# A minibinder on the surface of a monooxygenase

The starting design was a 63-residue minibinder, modelled against 4-hydroxyphenylacetate 3-monooxygenase from Hyphomicrobiales.

Target sequence: MARFAGHVHLITSDGAAGRRGTTVIAACSVSDDPPMVLVCLNRHNPNNQTIFDNGVFALNTLAAPHQALSQAFAGLGRMDQDERFALGEWTTLSTGSPVLKGAMAVFDCVVEDARDFATHRVLFGKVTGLATGDSLDPLIYFNRSYRS

Starting binder: GRFRYRDDKGEPIEESDEEAAEYLRVGRRILRHMGPAAPAPVRRFIRALERYVRAVEEAEAAQ

Structure prediction before any mutation:
């Protein structure tokens, strides 16, 4: 993992179980038609249970200026979720999930399927809303540090 | 035969050979798209599943 470069994302959700977000690297596009993404989340993390219960999420692909936001949603500091969300500016598309203004891309998703593999739940998200930002400068995590 | 493992609470789970094969098809789709980005425990589980299914296939071919 230390020698594998990963594009940093923020998975965000809001719904019946409440508003939550977390930083994730284990995410990718699977299909353009129908548009689908995959996200792997640790199923023992209580923050992730809220996302599972909502059944919707937005996958926000981060740009280099988002490093501090990424660190906050990864657990840096003693912030609750409201404090973390206050560090960004948010809108919605189709699911009600928070959509980060200025993200490199946003995939707003309904969970179509979920499968457990060991300690993780893999979400198969059907994309119902899409947004792109102006940045071409991705936030990368490599060798246990952020790169751009 | 059966593919056996434990859930997050330590409870045994057993999959039939048919269920294990289906599980492997999903696992291979995950690895195809995510590669090293998939979490290490996920990759290890899928490789164990692959070894099991291969062993079943080899045993059936020898009959």
């Amino acid at each position: 993992m230390a020698r594998f470069a990963g594009h940093v994302h923020l998975i965000t959700s809001d719904g019946a179980a409440g508003r939550r977000g977390t930083t994730v690297i284990a995410a990718c596009s699977v299909s353009d038609d129908p548009p689908m993404v995959l996200v792997c989340l640790n199923r023992h993390n209580p923050n992730n249970q809220t996302i599972f219960d909502n059944g919707v999420f937005a996958l926000n692909t981060l740009a280099a200026p988002h490093q501090a936001l990424s660190q906050a949603f990864a657990g840096l500091g003693r912030m609750d979720q409201d404090e973390r969300f206050a560090l960004g500016e948010w809108t919605t598309l189709s699911t009600g999930s928070p959509v980060l203004k200025g993200a490199m891309a946003v995939f707003d998703c309904v969970v179509e399927d979920a499968r457990d593999f060991a300690t993780h739940r893999v979400l198969f998200g059907k994309v119902t809303g899409l947004a792109t930002g102006d940045s071409l400068d991705p936030l990368i995590y490599f060798n246990r540090s952020y790169r751009s | 035969g059966r593919f056996r493992y434990r859930d997050d609470k330590g409870e045994p789970i057993e999959e039939s050979d048919e269920e294990a094969a289906e599980y492997l098809r999903v696992g291979r789709r995950i690895l195809r798209h995510m590669g090293p980005a998939a979490p290490a425990p996920v990759r290890r589980f899928i490789r164990a599943l692959e070894r099991y299914v291969r062993a079943v296939e080899e045993a059936e071919a020898a009959q």

The binder laid two helices across a largely hydrophobic patch of the target's strands. From helix 1, Y23, V26 and I30 met the target's F117, as did V42, F45 and I46 from helix 2. Near the end of helix 1, M34 nestled among the target's A26, A27, C28, L38 and C40. The following loop reached target F4, and at another edge the binder's D8 formed a salt bridge with target R43.

Every structure here was predicted, and every verdict on binding came from scoring those modelled interfaces, without any measurement. At each step, a script mutated the baseline, meaning the best design up to then, and the variant was compared with it.

## Helix 1 and the target's strands

The first step was R29A/M34L, and it was predicted to bind far worse. In the baseline, the binder's R29 had leaned on target F124, while M34 occupied the patch between target A26 and C40. The variant could not be placed reliably, so there were no new contacts to inspect. Alanine removes most of arginine's reach, and leucine branches where methionine is slim and flexible. Either might have mattered, and the pair was dropped.

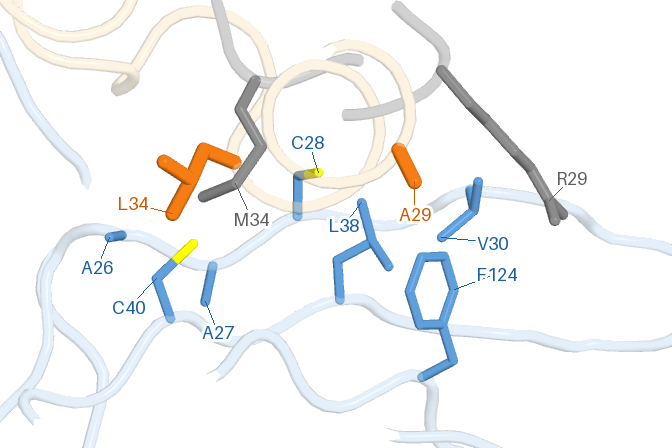
R29A/M34L laid onto the baseline pose near target C28, L38, C40 and F124, with old side chains in gray, new ones in orange and target residues in blue. Throughout, dashed lines are the polar contacts of just the one model drawn; the description keeps to bonds found in a majority of the models.

With K9E/S16T/V26I in step two, predicted binding was also greatly reduced, and again the pose was uncertain. The binder's loop residues K9 and S16 had held no lasting contact with the target, whereas V26 touched target R115, F117 and F124. Crowding by isoleucine was one possibility, a change in the binder's own fold another. The step could not distinguish them, and the starting design remained the baseline.

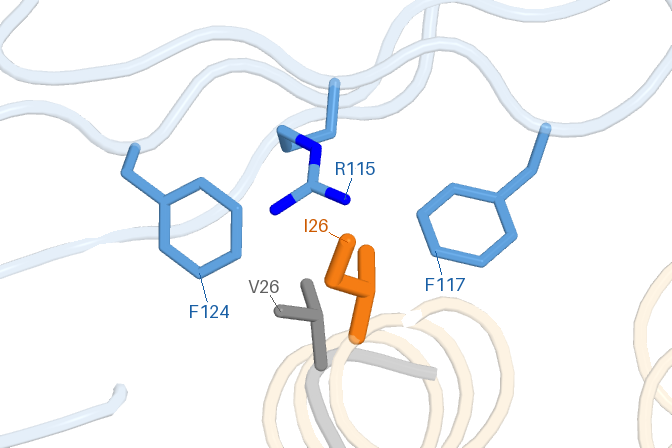
V26I laid onto the baseline pose beside target R115, F117 and F124.

## The loops and helix 2

Step three, D8S/A37H, ranked about level with the baseline. Serine at binder position 8 replaced the salt bridge to target R43 with a hydrogen bond. Histidine at 37 stayed against target F4 and added a hydrogen bond to the backbone of target A5. These loops apparently accepted other polar arrangements without net benefit, and neither mutation was kept.

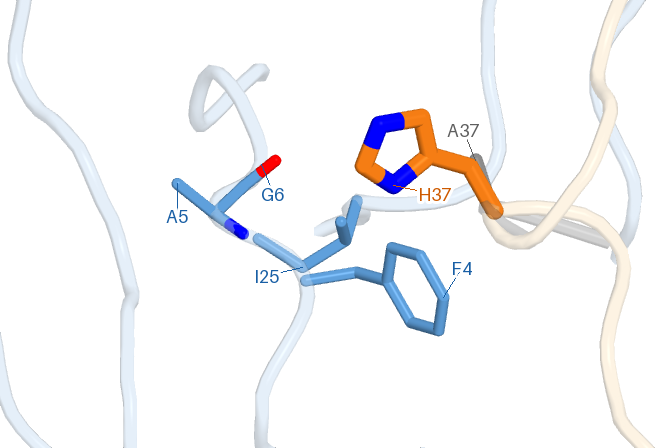
A37H beside target F4, A5, G6 and I25.

Next came E22R/F45D, which was predicted to bind better. On helix 1, E22 had only grazed target R115, and arginine found no steady partner. On helix 2, aspartate kept the phenylalanine's contacts with target F117 and A118 and added a hydrogen bond to the A118 backbone. Elsewhere, the binder's R29 gained a salt bridge to target D32, while D8 lost its bridge to target R43 and V26 slipped off F117. With so much shifting, neither mutation could claim the gain, and both entered the baseline.

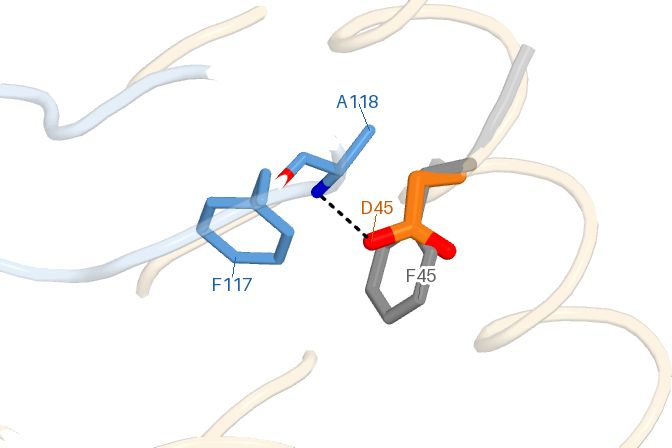
F45D next to target F117 and A118.

Step five changed that same helix 2 position alone, D45Y, and predicted binding was improved. Tyrosine gave up the backbone hydrogen bond but still lay against target F117 and A118. A ring plausibly suited these nonpolar neighbors better than a carboxylate, which is costly to take out of water.

The effect may also have been indirect. The binder's D7 now formed a salt bridge with target R43 and touched A118 and T119, while Y23 lost its contacts with target R115 and the D116 backbone, and I30 left F124. Y45 was carried forward.

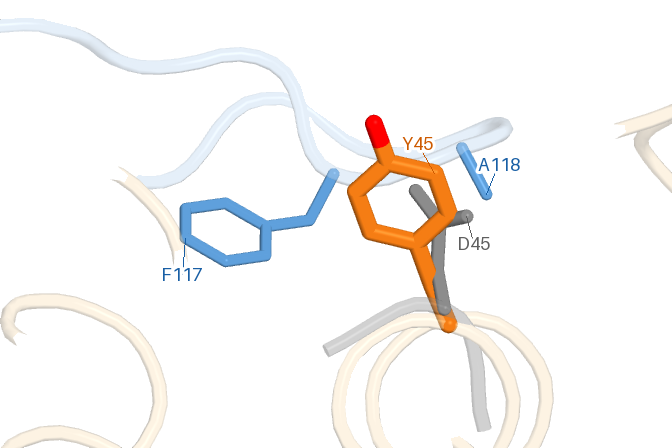
D45Y against target F117 and A118.

## The hydrophobic face of helix 1

For M34F, the sixth step, the predicted effect was strongly negative. Phenylalanine touched the same target residues as methionine had, A26, A27, C28, L38 and C40, so the contacts alone did not explain the loss. The likely issue was shape, since a flexible chain can follow a surface that a broad, rigid ring fits poorly. That reading also fitted the branched leucine of step one, although leucine had not been tried alone. Methionine stayed.

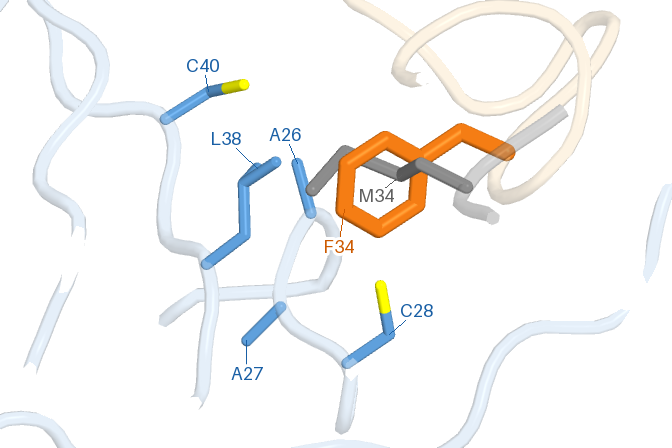
M34F among target A26, A27, C28, L38 and C40.

Step seven, I30V, left predicted binding essentially unchanged. The shorter side chain still reached target L38 and V122 but no longer met F117. Several other binder residues covered that ring, which may have made the loss affordable. The baseline kept isoleucine.

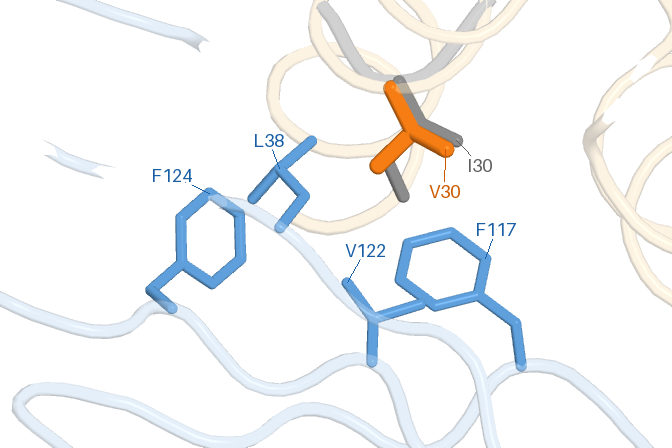
I30V near target L38, F117, V122 and F124.

## The polar rim and the F117 edge

Step eight combined K9E/E15K/R22E and ranked higher. Restored to glutamate, binder position 22 formed a salt bridge with target R115, a natural pairing that arginine could not offer. Position 9 touched target H44 before and after, and position 15, on a binder strand, had no steady contact either way. In addition, the binder's D7 gained a hydrogen bond to H44, E11 settled against that histidine, and Y23 returned to target R115.

Better charge matching was a reasonable inference, though no mutation was isolated. All three joined the baseline. Their success also showed that K9E, part of step two, was not harmful in every setting.

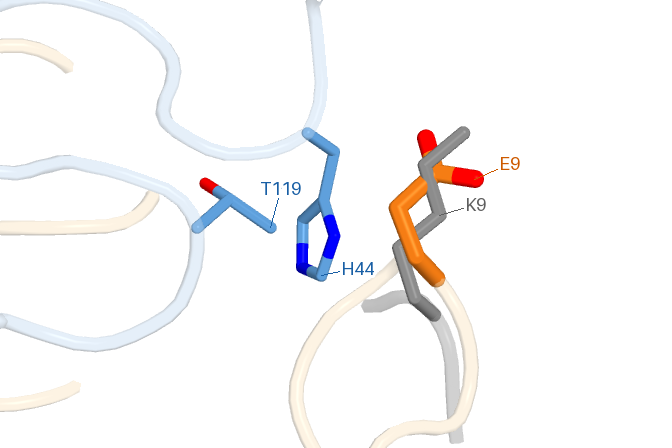
K9E beside target H44 and T119.

In step nine, E9K/E22D/Y45F was neither superior nor inferior by the score. Lysine still touched target H44, aspartate preserved the bridge to target R115, and phenylalanine stayed on F117 and A118. The binder's own R43 lost touch with target M1. Apparently a shorter acid could serve at 22, and the tyrosine hydroxyl was dispensable. The baseline stood.

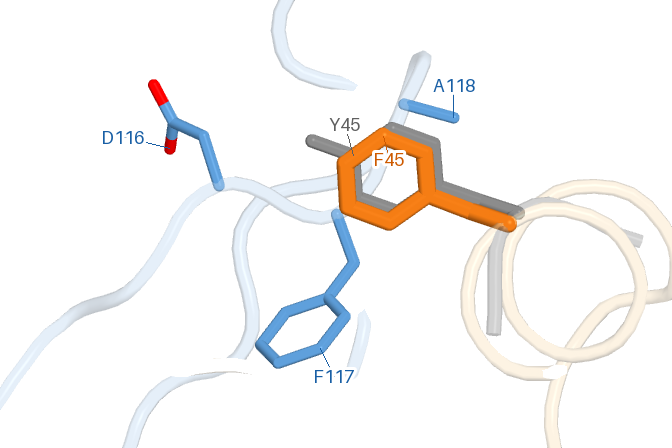
Y45F alongside target D116, F117 and A118.

The tenth step, E9L/Y45F, was likewise predicted to bind about as well. Leucine took over the contact with target H44 and phenylalanine kept the tyrosine's partners, although the binder's D7 lost its hydrogen bond to H44 and E11 moved off it. With acidic, basic and nonpolar residues all accommodated, position 9 seemed to care little about charge. Neither mutation was adopted.

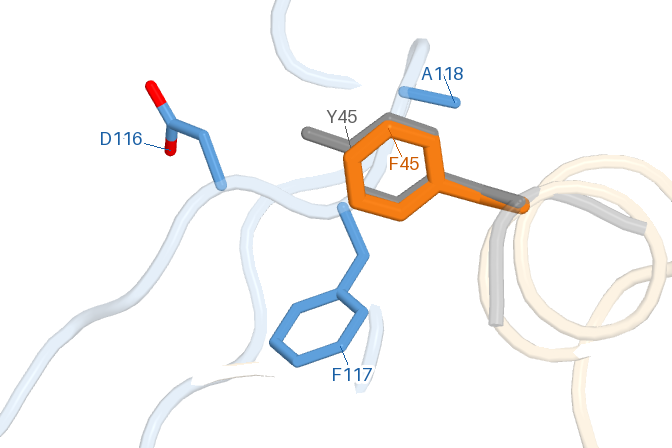
Y45F, from the E9L/Y45F variant, with target D116, F117 and A118.

V26I/I46L followed as step eleven, with a neutral predicted effect. Isoleucine at binder position 26 kept target F117 but lost R115 and F124. Leucine at 46 remained on F117, and I30 picked up contact with target L38. The pair was not kept, but it showed that V26I could be tolerated, weakening the case for crowding as the sole cause in step two.

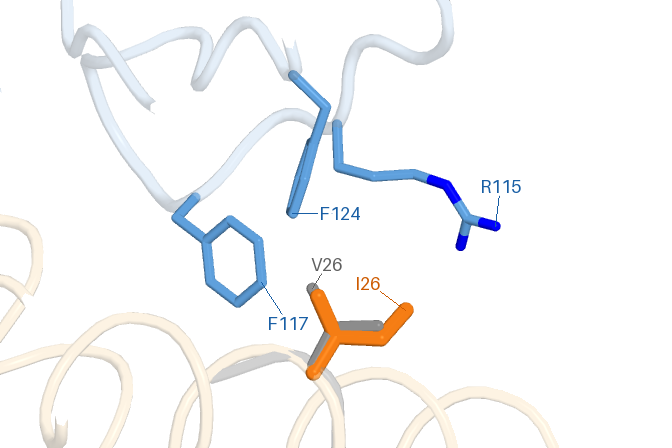
V26I with target R115, F117 and F124.

Step twelve tried Y45I alone, and it ranked about the same. Isoleucine touched target F117 and A118 as tyrosine had, while the binder's D7 lost its hydrogen bond to target H44 and the binder's R43 left target M1. Since tyrosine, phenylalanine and isoleucine all served, nonpolar bulk appeared more relevant here than aromaticity. Tyrosine remained.

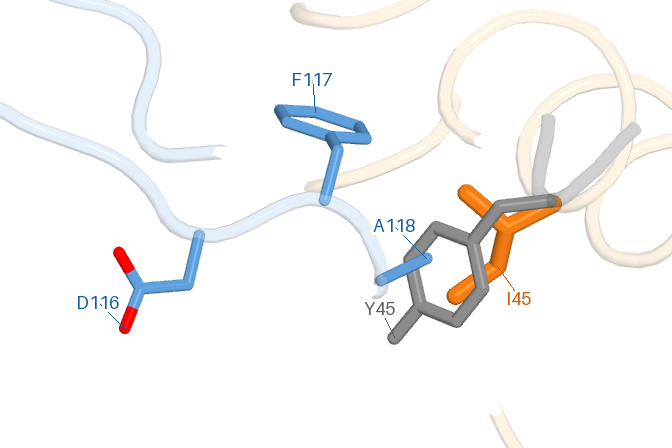
Y45I beside target D116, F117 and A118.

## Around the ends of the helices

With R29H in step thirteen, predicted binding held steady. The binder's arginine had only brushed target V30 and F124, whereas histidine rested on V30 and hydrogen-bonded to the backbone of target S29. The binder's I30, H33 and A37 gained contacts with target L38, C28 and I25, respectively. Meanwhile I30 left target F117, D7 lost its hydrogen bond to H44, and E11 left H44 too. Gains and losses may have cancelled, and arginine was retained.

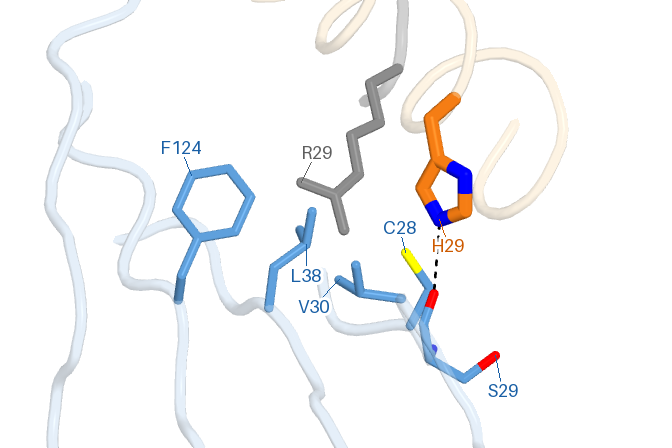
R29H near target C28, S29, V30, L38 and F124.

Step fourteen, D7Y/G27L/P36V, was predicted to bind much worse and gave no trustworthy pose. In the baseline, the binder's D7 had engaged target R43, H44, A118 and T119, G27 had just skimmed F117, and P36 had rested on M1 and F4. Leucine might have lacked room where glycine sat, but the lost charge or the lost proline could also have contributed. All three were discarded.

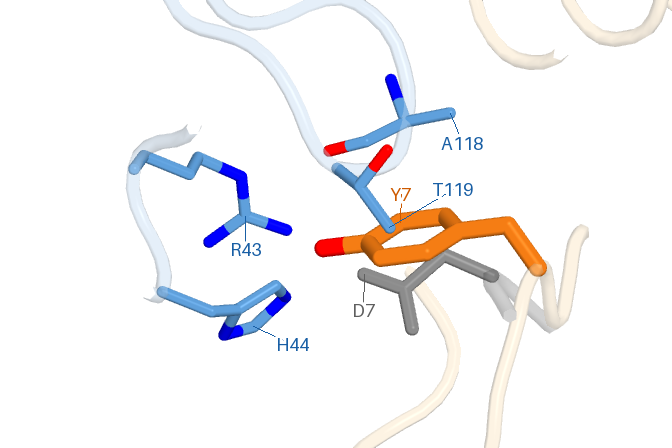
D7Y laid onto the baseline pose near target R43, H44, A118 and T119.

The predicted effect of step fifteen, E9K/H33E/P36Q, was negligible. Lysine stayed on target H44, and glutamate replaced histidine against target V30. Glutamine kept target F4 but lost M1, and the binder's R29 gained a salt bridge with target D32. These peripheral positions seemed permissive, and the baseline did not change.

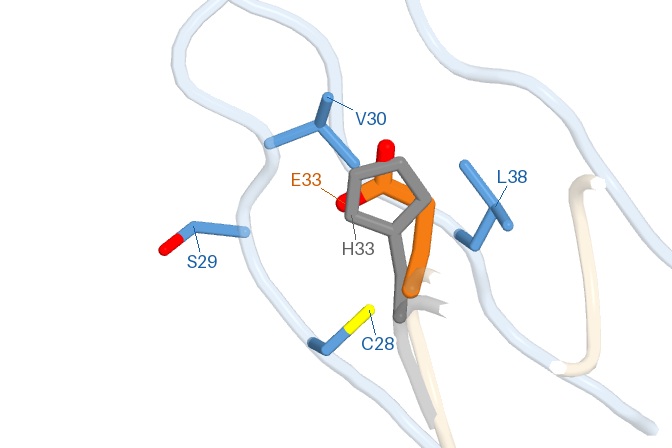
H33E beside target C28, S29, V30 and L38.

In step sixteen, D7Y/P36Y ranked alongside the baseline and was not adopted. Tyrosine at binder position 7 gave up the salt bridge but hydrogen-bonded to target R43 and H44 and still touched A118 and T119. Tyrosine at 36 made no lasting contact. The binder's P41 gained target T119, its E9 and E11 left H44, and its R43 left M1. Neither D7 nor P36 was therefore indispensable, which made G27L the leading suspect in step fourteen, though valine at 36 was not cleared.

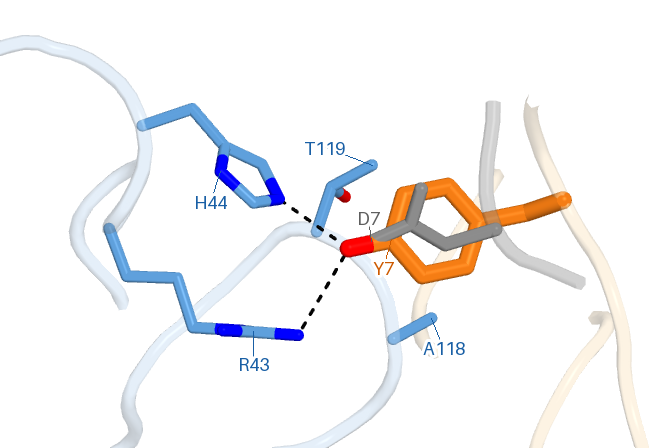
D7Y with target R43, H44, A118 and T119.

## The complex as a whole

The best design overall was the one from step eight. It differed from the start by K9E/E15K/F45Y, position 22 having returned to glutamate. It was predicted to bind far better than the start, and its interface was modelled with confidence.

Final binder: GRFRYRDDEGEPIEKSDEEAAEYLRVGRRILRHMGPAAPAPVRRYIRALERYVRAVEEAEAAQ

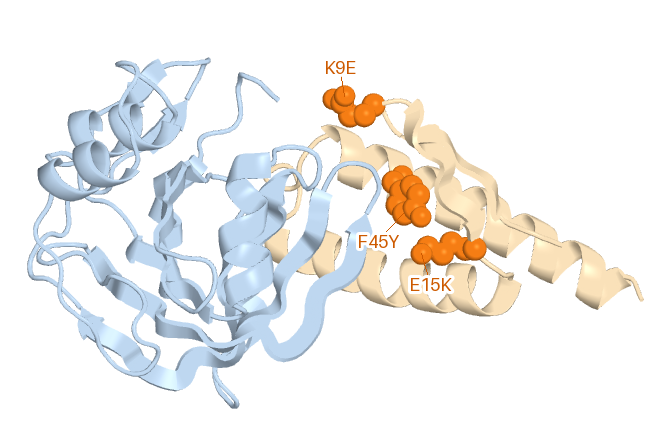
The whole final complex, with the target in pale blue, the binder in pale orange and the side chains that differ from the start as orange spheres.

The predictions favored a nonpolar cradle for target F117 and its neighbors, built from the binder's Y23, V26, I30, V42, Y45 and I46, with P39 against target A26, C40 and H120. Conservative swaps at 26, 30 and 46 could be tolerated, and position 45 did best with a sizeable hydrophobic side chain. At 34, beside target C28, L38 and C40, they favored keeping the flexible methionine.

Around the rim, they were consistent with an acid at binder position 22 facing target R115, and a hydrogen-bonding residue at 7 facing target R43 and H44. Positions 9, 33 and 36 allowed more variety. They argued most clearly against phenylalanine at 34, then against aspartate at 45 in place of tyrosine, and more tentatively against leucine at 34 or added bulk at 27.